A binder at this site has to satisfy a chemically mixed surface, where acidic and basic side chains lie among exposed hydrophobic ones across helices, strands and loops. Covering such a surface strips water from polar groups, and that cost has to be repaid. The target is a transposase IS200-like domain-containing protein from Cytophagales, and the binder is a 118-residue nanobody. All structures and effects on binding here are a prediction model's plausible guesses, not measurements.

Target sequence: MNSHEFKKVFHKRNLPHLQPLGGTFFVTYNLANAIPKRILDKWKLEFELQKKAILDNSENVKEDLDKLHKRNFLERDKYLDARRNDSHCEINGELAQIVVDSINFWDGKKIDLICYCLMSNHVHLVFRLLDKTETDTPKYLEDIMHSIKQFSAKKCNAILNRKGDFWQHESYDRLIRNDEEQFRIILYVLNNPVKAGLCKHPFGWKWTYLQERFKIIML

Starting nanobody: QVQLVESGGGLVQPGGSLRLSCAASGFTVRDYAMIWVRQAPGKGPEWIAYIKGSGSYQRDDSTKGRFTISRDNAKNTLYLQMTSLKPEDTALYYCARDKGGNSPKLYRGPGTQVTVSS

Structure prediction before any mutation:
């Protein structure tokens, strides 16, 4: 199925509705040094200044904060996609399998894994928390991401015979709030390798995954 | 070859119960994520429940608490226990499995009809 045919079939009204319990998150994390510290520090300062201005002055704080978060993500993702050769490795082959294994470990345990794609220097990941027993969703998300990043970093560094940070410490995360947002984010994740020229079709990239309930429209 | 065959459907009165079965061959059910899907006339397919690894998941909406997915690894069979059935549950019910790799398609069975009517 090519990208054009996929878009014709993959519509919001054909997809499962957002599950109301647990919270569904879009997470992006990248290799250490894929974004230079000076740029990260600049973006952090700009983000905090813009956030303060919105909190102090905006008539529509929630909407404006949402737009700010989206712009921040897009700027970061565009930089990562440019492949500026600042990274210590490329996520592929055996390294990519270790990253997939770190994510899959939690699937069916603490997360309901929805989709991911692995890019050369970053990972896009969507999952729902299975957390009726958890008391603090932000900490629960942090613990899961810490586990995923720590496990994969340790194994990948061992293969590369290196020490130090494998991943950047800070990850991007976003709560998915409605069906429209879930659709747009899943479509974005599936099309990311196509836009980067890694494949010609959303399902042509080895390191792309979509959970089967989101494929029922293909039946 | 992969094959899925559903059974256990039929006509039932509102408030009734049914247990659907999905007999699998050509693969081991425990090794794959499996899903129950329903499709009413003139509507798109709708996922009901799925099972993967050690966990099982149902929808958090109007079917929650009424439909339970399970499997019997010895019989290589997937089940959907349905209770408190309502007319809006009338549909063709089928099980599906991921084809593996990066395929956008699923294996599915022919389905079993469930009709809830007084």
């Amino acid at each position: 199925m090519n990208s054009h045919e996929f878009k014709k079939v993959f519509h919001k009204r054909n997809l499962p509705h957002l599950q109301p319990l647990g919270g569904t998150f879009f997470v992006t994390y990248n290799l250490a040094n894929a974004i230079p510290k000076r740029i990260l520090d600049k973006w952090k300062l700009e983000f905090e200044l813009q956030k303060k201005a919105i909190l102090d002055n905006s008539e529509n704080v929630k909407e404006d904060l949402d737009k700010l978060h989206k712009r921040n993500f897009l700027e970061r993702d565009k930089y990562l996609d440019a492949r500026r050769n600042d990274s210590h490795c490329e996520i592929n082959g055996e390294l990519a399998q270790i990253v997939v294994d770190s994510i899959n470990f939690w699937d069916g345990k603490k997360i309901d894994l929805i989709c991911y794609c692995l890019m050369s220097n970053h990972v896009h990941l969507v999952f729902r928390l299975l957390d009726k027993t958890e008391t603090d969703t932000p900490k629960y998300l942090e613990d899961i991401m810490h586990s995923i990043k720590q496990f994969s970093a340790k194994k990948c560094n061992a293969i590369l015979n290196r020490k130090g940070d494998f991943w950047q410490h800070e990850s991007y995360d976003r709560l998915i709030r409605n069906d429209e947002e879930q659709f747009r984010i899943i479509l974005y994740v599936l099309n990311n390798p196509v836009k980067a020229g890694l494949c010609k079709h959303p399902f042509g990239w080895k390191w792309t995954y979509l959970q089967e309930r989101f494929k029922i429209i293909m039946l | 070859q992969v094959q899925l065959v559903e059974s256990g459907g039929g006509l039932v009165q509102p408030g009734g119960s049914l247990r659907l079965s999905c007999a699998a061959s050509g693969f081991t059910v425990r090794d794959y994520a499996m899903i129950w899907v329903r499709q009413a006339p003139g509507k798109g397919p709708e996922w009901i429940a799925y099972i993967k690894g050690s966990g099982s998941y149902q929808r958090d909406d109007s079917t929650k608490g009424r439909f339970t997915i399970s499997r019997d690894n010895a019989k290589n069979t997937l089940y959907l226990q349905m209770t408190s059935l309502k007319p809006e549950d009338t549909a063709l019910y089928y099980c599906a499995r991921d084809k593996g790799g990066n395929s956008p398609k699923l294996y599915r069975g022919p389905g079993t009809q469930v009709t809830v009517s007084s």

Numbering runs sequentially along each chain and follows no antibody scheme. Each mutant is made from the baseline, the best design up to that point, and compared with it.

## Mutant 1: G55R

The G55R variant is predicted to engage the target far more strongly than the starting design. In the binder's CDR2, G55 has no steady partner, whereas arginine reaches across to lie against target G108 and L130. Elsewhere, binder Y50 trades hydrogen bonds to target D112 and Q211 for one to E212, binder W47 meets target I216, and the backbone of binder P45 bonds to target N14. The long side chain probably helps by covering loop surface that glycine cannot reach. G55R joins the baseline.

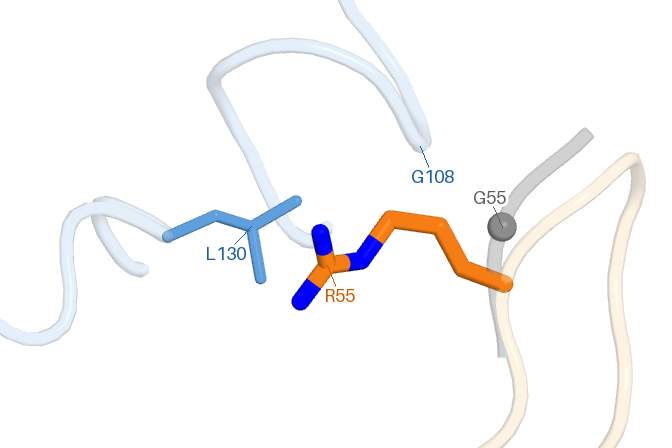
G55R beside target G108 and L130, with the old side chain gray, the new one orange and target residues blue. In every panel, a dashed line is a polar contact in that particular model; the text follows the consensus of the predictions, so the two can differ.

## Mutant 2: L106A

Introducing L106A is expected to raise binding. The CDR3 leucine rests on target K215, I216 and L219, while alanine only grazes E212. The pose shifts, however: binder framework residues V37 and P45 settle on target I216, with V37 leaving L219, and binder W47 moves from I216 to I217. Binder Y50 loses its bond to target E212. My reading is that the leucine, despite its own contacts, holds the framework away from a better seat on this helix. L106A is carried forward with G55R.

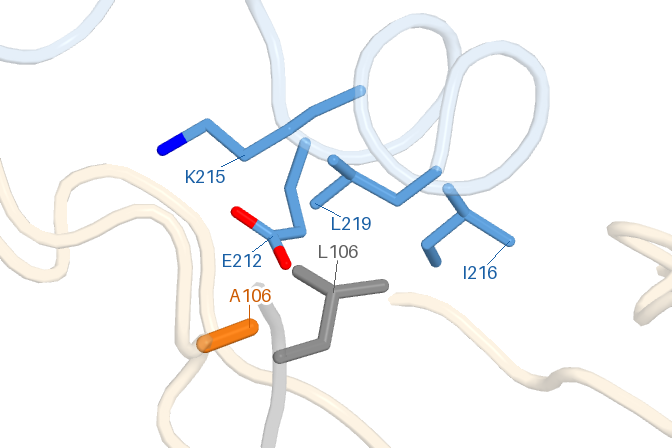
L106A with target E212, K215, I216 and L219.

## Mutant 3: G53I

Computed against the baseline, G53I is strongly negative for binding. This CDR2 glycine just brushes target G108, and isoleucine packs against it. Meanwhile binder W47 loses target I217, and binder Y50 and D98 lose a hydrogen bond and a packing contact, respectively, with target Q211. A branched side chain here may act as a wedge, disturbing the fit farther along.

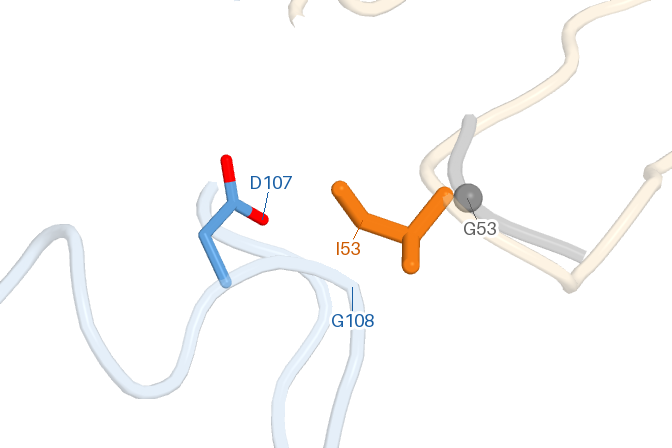
G53I with target D107 and G108.

## Mutant 4: K52L

When K52L is modeled, the complex is greatly destabilized. The CDR2 lysine lies along target D107 and G108 and forms salt bridges with D107 and D112. With leucine, the binder cannot be placed reliably, so there are no new contacts to read. Presumably a hydrocarbon side chain leaves those carboxylates without the countercharge they need.

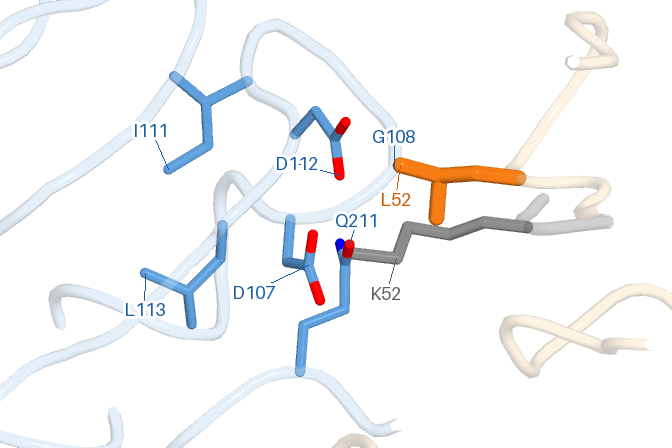
K52L with target D107, G108, I111, D112, L113 and Q211.

## Mutant 5: R30S

Taken alone, the R30S variant is predicted to bind about as tightly as the baseline. Neither arginine nor serine keeps a steady contact with the target from this CDR1 position, which probably explains why removing the charge matters so little. The baseline keeps R30.

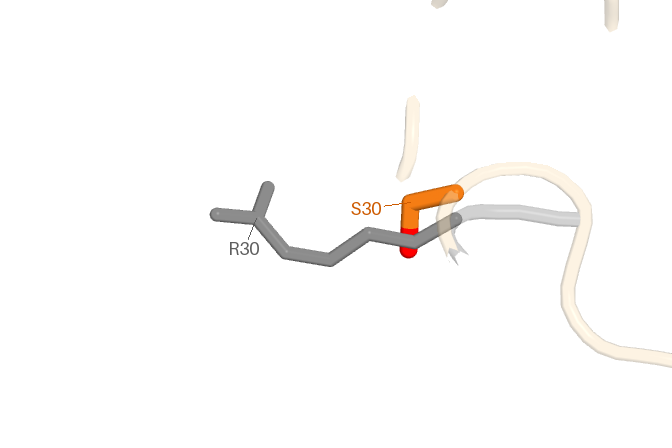
R30S, with no target residue near enough to draw.

## Mutant 6: G101Y

The G101Y variant is predicted to engage the target less strongly than the baseline. The CDR3 glycine skims target K215, whereas tyrosine hydrogen-bonds to the target's D101 and packs against that residue and N104. Binder Y50 picks up target D112 but lets go of Q211, and binder W47 loses target I217. The new contacts apparently fail to repay those given up.

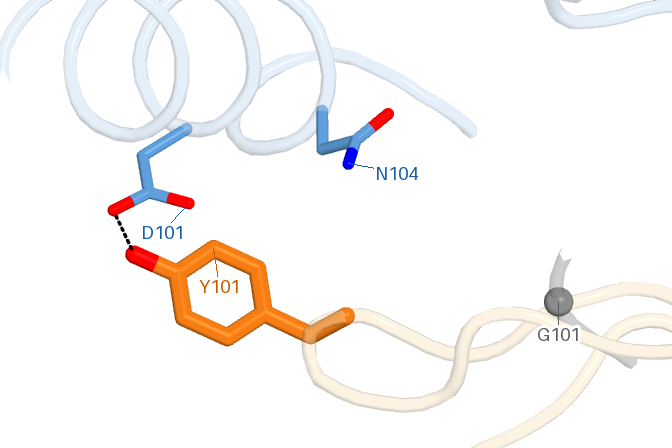
G101Y with target D101 and N104, the old binder superimposed on the new pose.

## Mutant 7: A106R

Introducing A106R is expected to lower binding sharply. Where alanine hardly reaches target E212, arginine lies against I216, and the contacts alone do not explain the loss. Since both leucine and arginine fare worse than alanine, I suspect that bulk at this CDR3 position hinders seating, and that a charge against isoleucine adds a further cost.

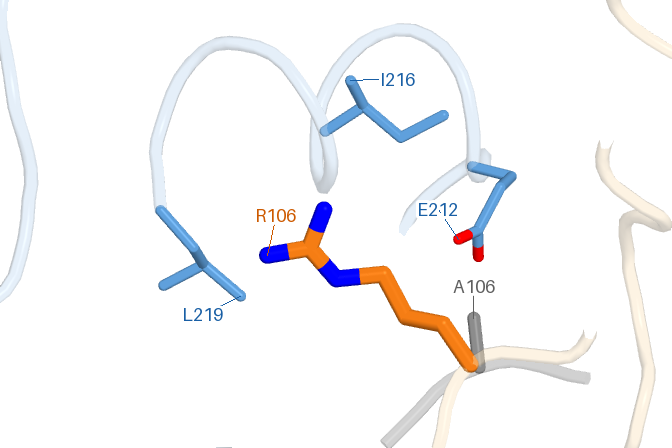
A106R with target E212, I216 and L219.

## Mutant 8: K52Q

Compared with the baseline, K52Q computes as negative for binding. Glutamine preserves the packing against target D107 and G108 and hydrogen-bonds to D107, but the salt bridges to D107 and D112 are gone. The penalty is milder than with leucine, suggesting that a neutral donor can do part of the lysine's job.

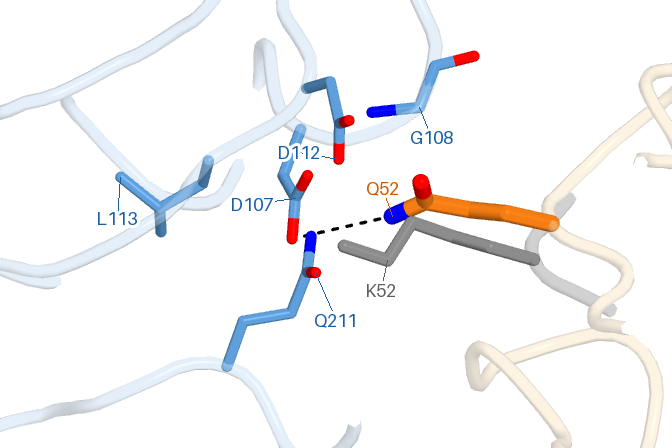
K52Q with target D107, G108, D112, L113 and Q211.

## Mutant 9: K52E

With K52E, the modeled complex is severely destabilized. The lysine's bridges to target D107 and D112 cannot form, and no trustworthy pose emerges. Glutamate would probably repel both aspartates. Together, the substitutions at this position point to a need for positive charge, with a neutral amide only a partial substitute.

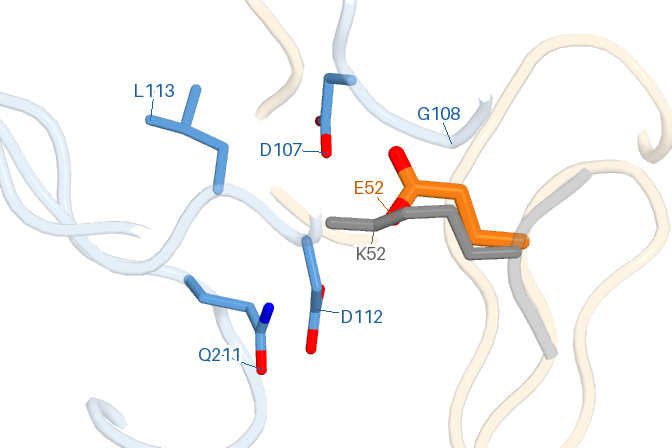
K52E superimposed on the earlier design's pose, with target D107, G108, D112, L113 and Q211.

## Mutant 10: D98S

On its own, D98S is predicted to make the binder hold far less tightly than the baseline. This CDR3 aspartate sits close to the like charge of target E212, which might look like a liability. But it also hydrogen-bonds to target Y209 and the E212 backbone, and nestles against Y209, Q211 and E212. Serine yields no dependable pose, perhaps because it is too short to sustain that network.

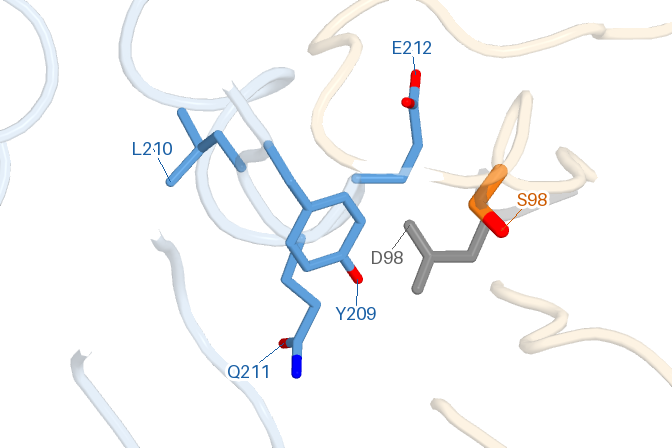
D98S superimposed on the earlier design's pose, with target Y209, L210, Q211 and E212.

## Mutant 11: K99A

The K99A variant is predicted to engage the target much more weakly than the baseline. From CDR3, the lysine forms a salt bridge with target D107, hydrogen-bonds to N104 and leans on Y209. Alanine keeps none of this, and binder R55 also loses a hydrogen bond to the backbone of target K109. Both the reach and the charge of lysine probably count, though this mutation cannot separate them.

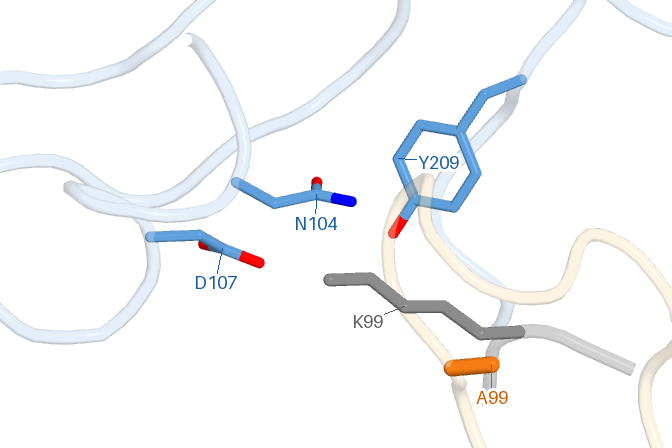
K99A with target N104, D107 and Y209.

## Mutant 12: K99E

Introducing K99E is expected to reduce binding steeply. In place of the lysine's hold on target N104, D107 and Y209, there is no convincing docked arrangement at all. Glutamate retains much of the length but reverses the charge, so length alone seems insufficient. Target D107 appears to favor a cation from CDR3 as well as from CDR2.

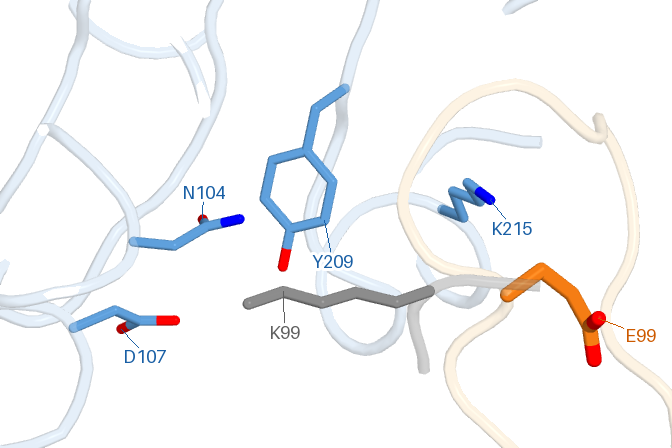
K99E with target N104, D107, Y209 and K215.

## Mutant 13: Q58Y

Computed against the baseline, Q58Y is positive for binding. Neither residue at this CDR2 position makes lasting contact with the target. The neighboring binder Y57 now packs against target R213, while hydrogen bonds are lost from binder Y50 to target Q211 and from binder R55 to the target K109 backbone. The benefit may come indirectly, through the shape of the loop, but the contacts do not settle it. Q58Y joins G55R and L106A in the baseline.

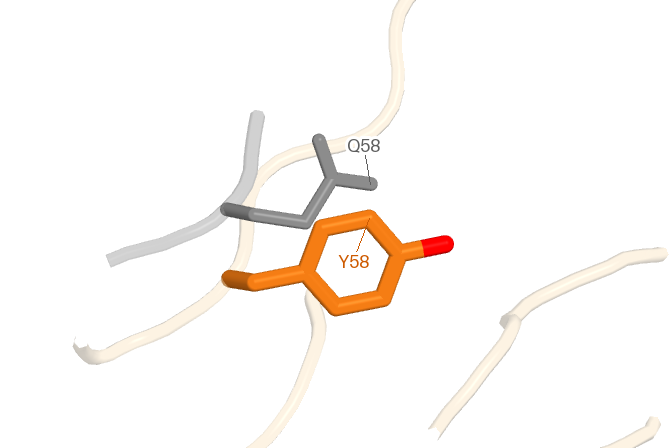
Q58Y, with no target residue near enough to draw.

## Mutant 14: G101P

When G101P is modeled, the complex is greatly destabilized. Glycine's glancing touch on target K215 gives way to proline packing against N104. Binder K99 loses its hydrogen bond to that asparagine and its salt bridge to target D107, and binder Y57 leaves target R213. Binder Y50 regains its bond to target Q211 and binder A106 meets target E212, evidently without compensating. Both tyrosine and proline here end up against N104, so glycine may suit the loop by keeping it flexible and leaving that spot uncrowded.

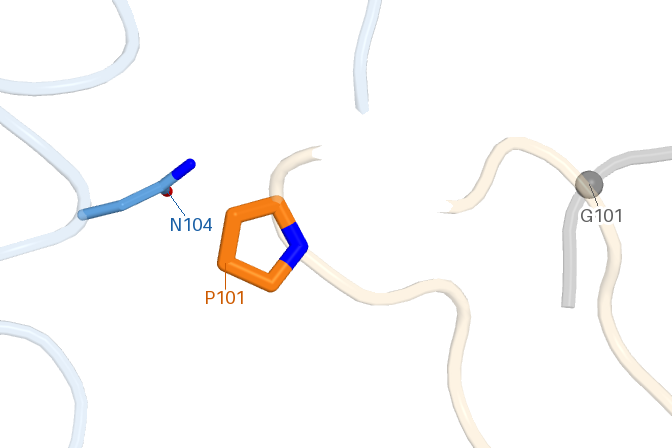
G101P with target N104, the old binder superimposed on the new pose.

## Mutant 15: Y50W

Taken alone, the Y50W variant is predicted to bind far less tightly than the baseline. The CDR2 tyrosine lies against target Q211 and R213, and tryptophan keeps both while adding D112. However, binder Y57 loses target R213, and binder D98 comes near the like charge of target D107. The larger ring plausibly displaces its neighbors and crowds an aspartate that binder K52 pairs with.

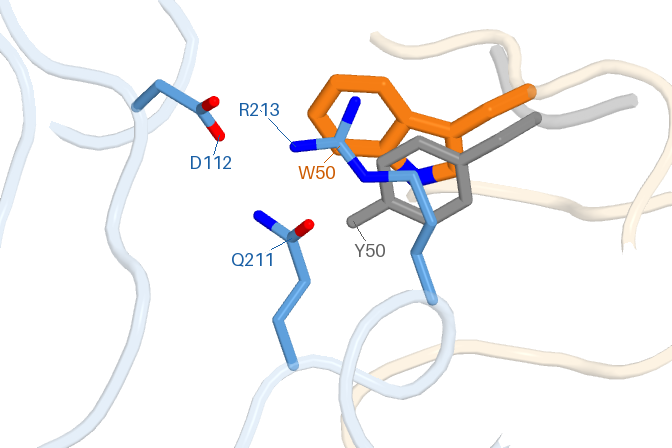
Y50W with target D112, Q211 and R213.

## The resulting design and what the site favors

The best design of the series carries G55R, Q58Y and L106A. It is predicted to bind far better than the start, and its interface is modeled with confidence.

Final nanobody: QVQLVESGGGLVQPGGSLRLSCAASGFTVRDYAMIWVRQAPGKGPEWIAYIKGSRSYYRDDSTKGRFTISRDNAKNTLYLQMTSLKPEDTALYYCARDKGGNSPKAYRGPGTQVTVSS

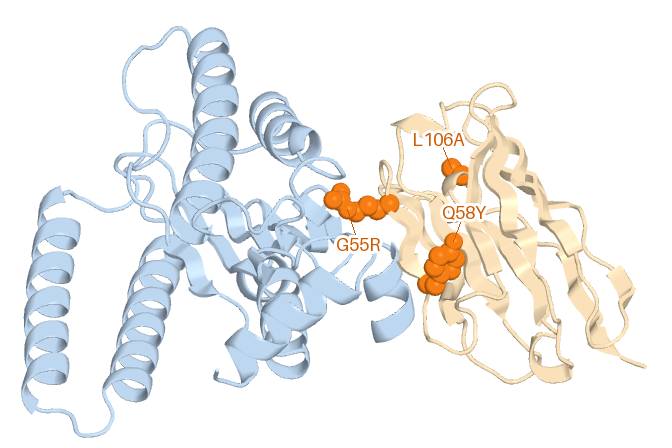
The whole final complex, with the target pale blue, the binder pale orange and side chains that differ from the start as orange spheres.

The predictions favor a binder that answers the target's aspartates with positive charge: K52 facing target D107 and D112, and K99 facing target D107 and N104. They also favor aspartate at binder position 98, bonded to target Y209 and the E212 backbone, and arginine at 55, which in the final model lies on target L130 and forms a salt bridge with D131.

Binder V37, P45 and W47 provide hydrophobic cover for target I216, with W47 extending to I217, although no mutation tests them directly. A small residue at binder position 106 seems to let them seat. Binder Y50 and Y57 rest on target R213, and tyrosine is preferred at binder position 58 despite having no steady contact of its own. Position 30 of the binder tolerates serine.

The predictions argue against neutralizing or reversing either lysine, shortening D98 to serine, enlarging Y50 to tryptophan, placing bulk at binder positions 53, 101 or 106, or putting proline at 101. On this surface, an added local contact often comes at the expense of the fit elsewhere.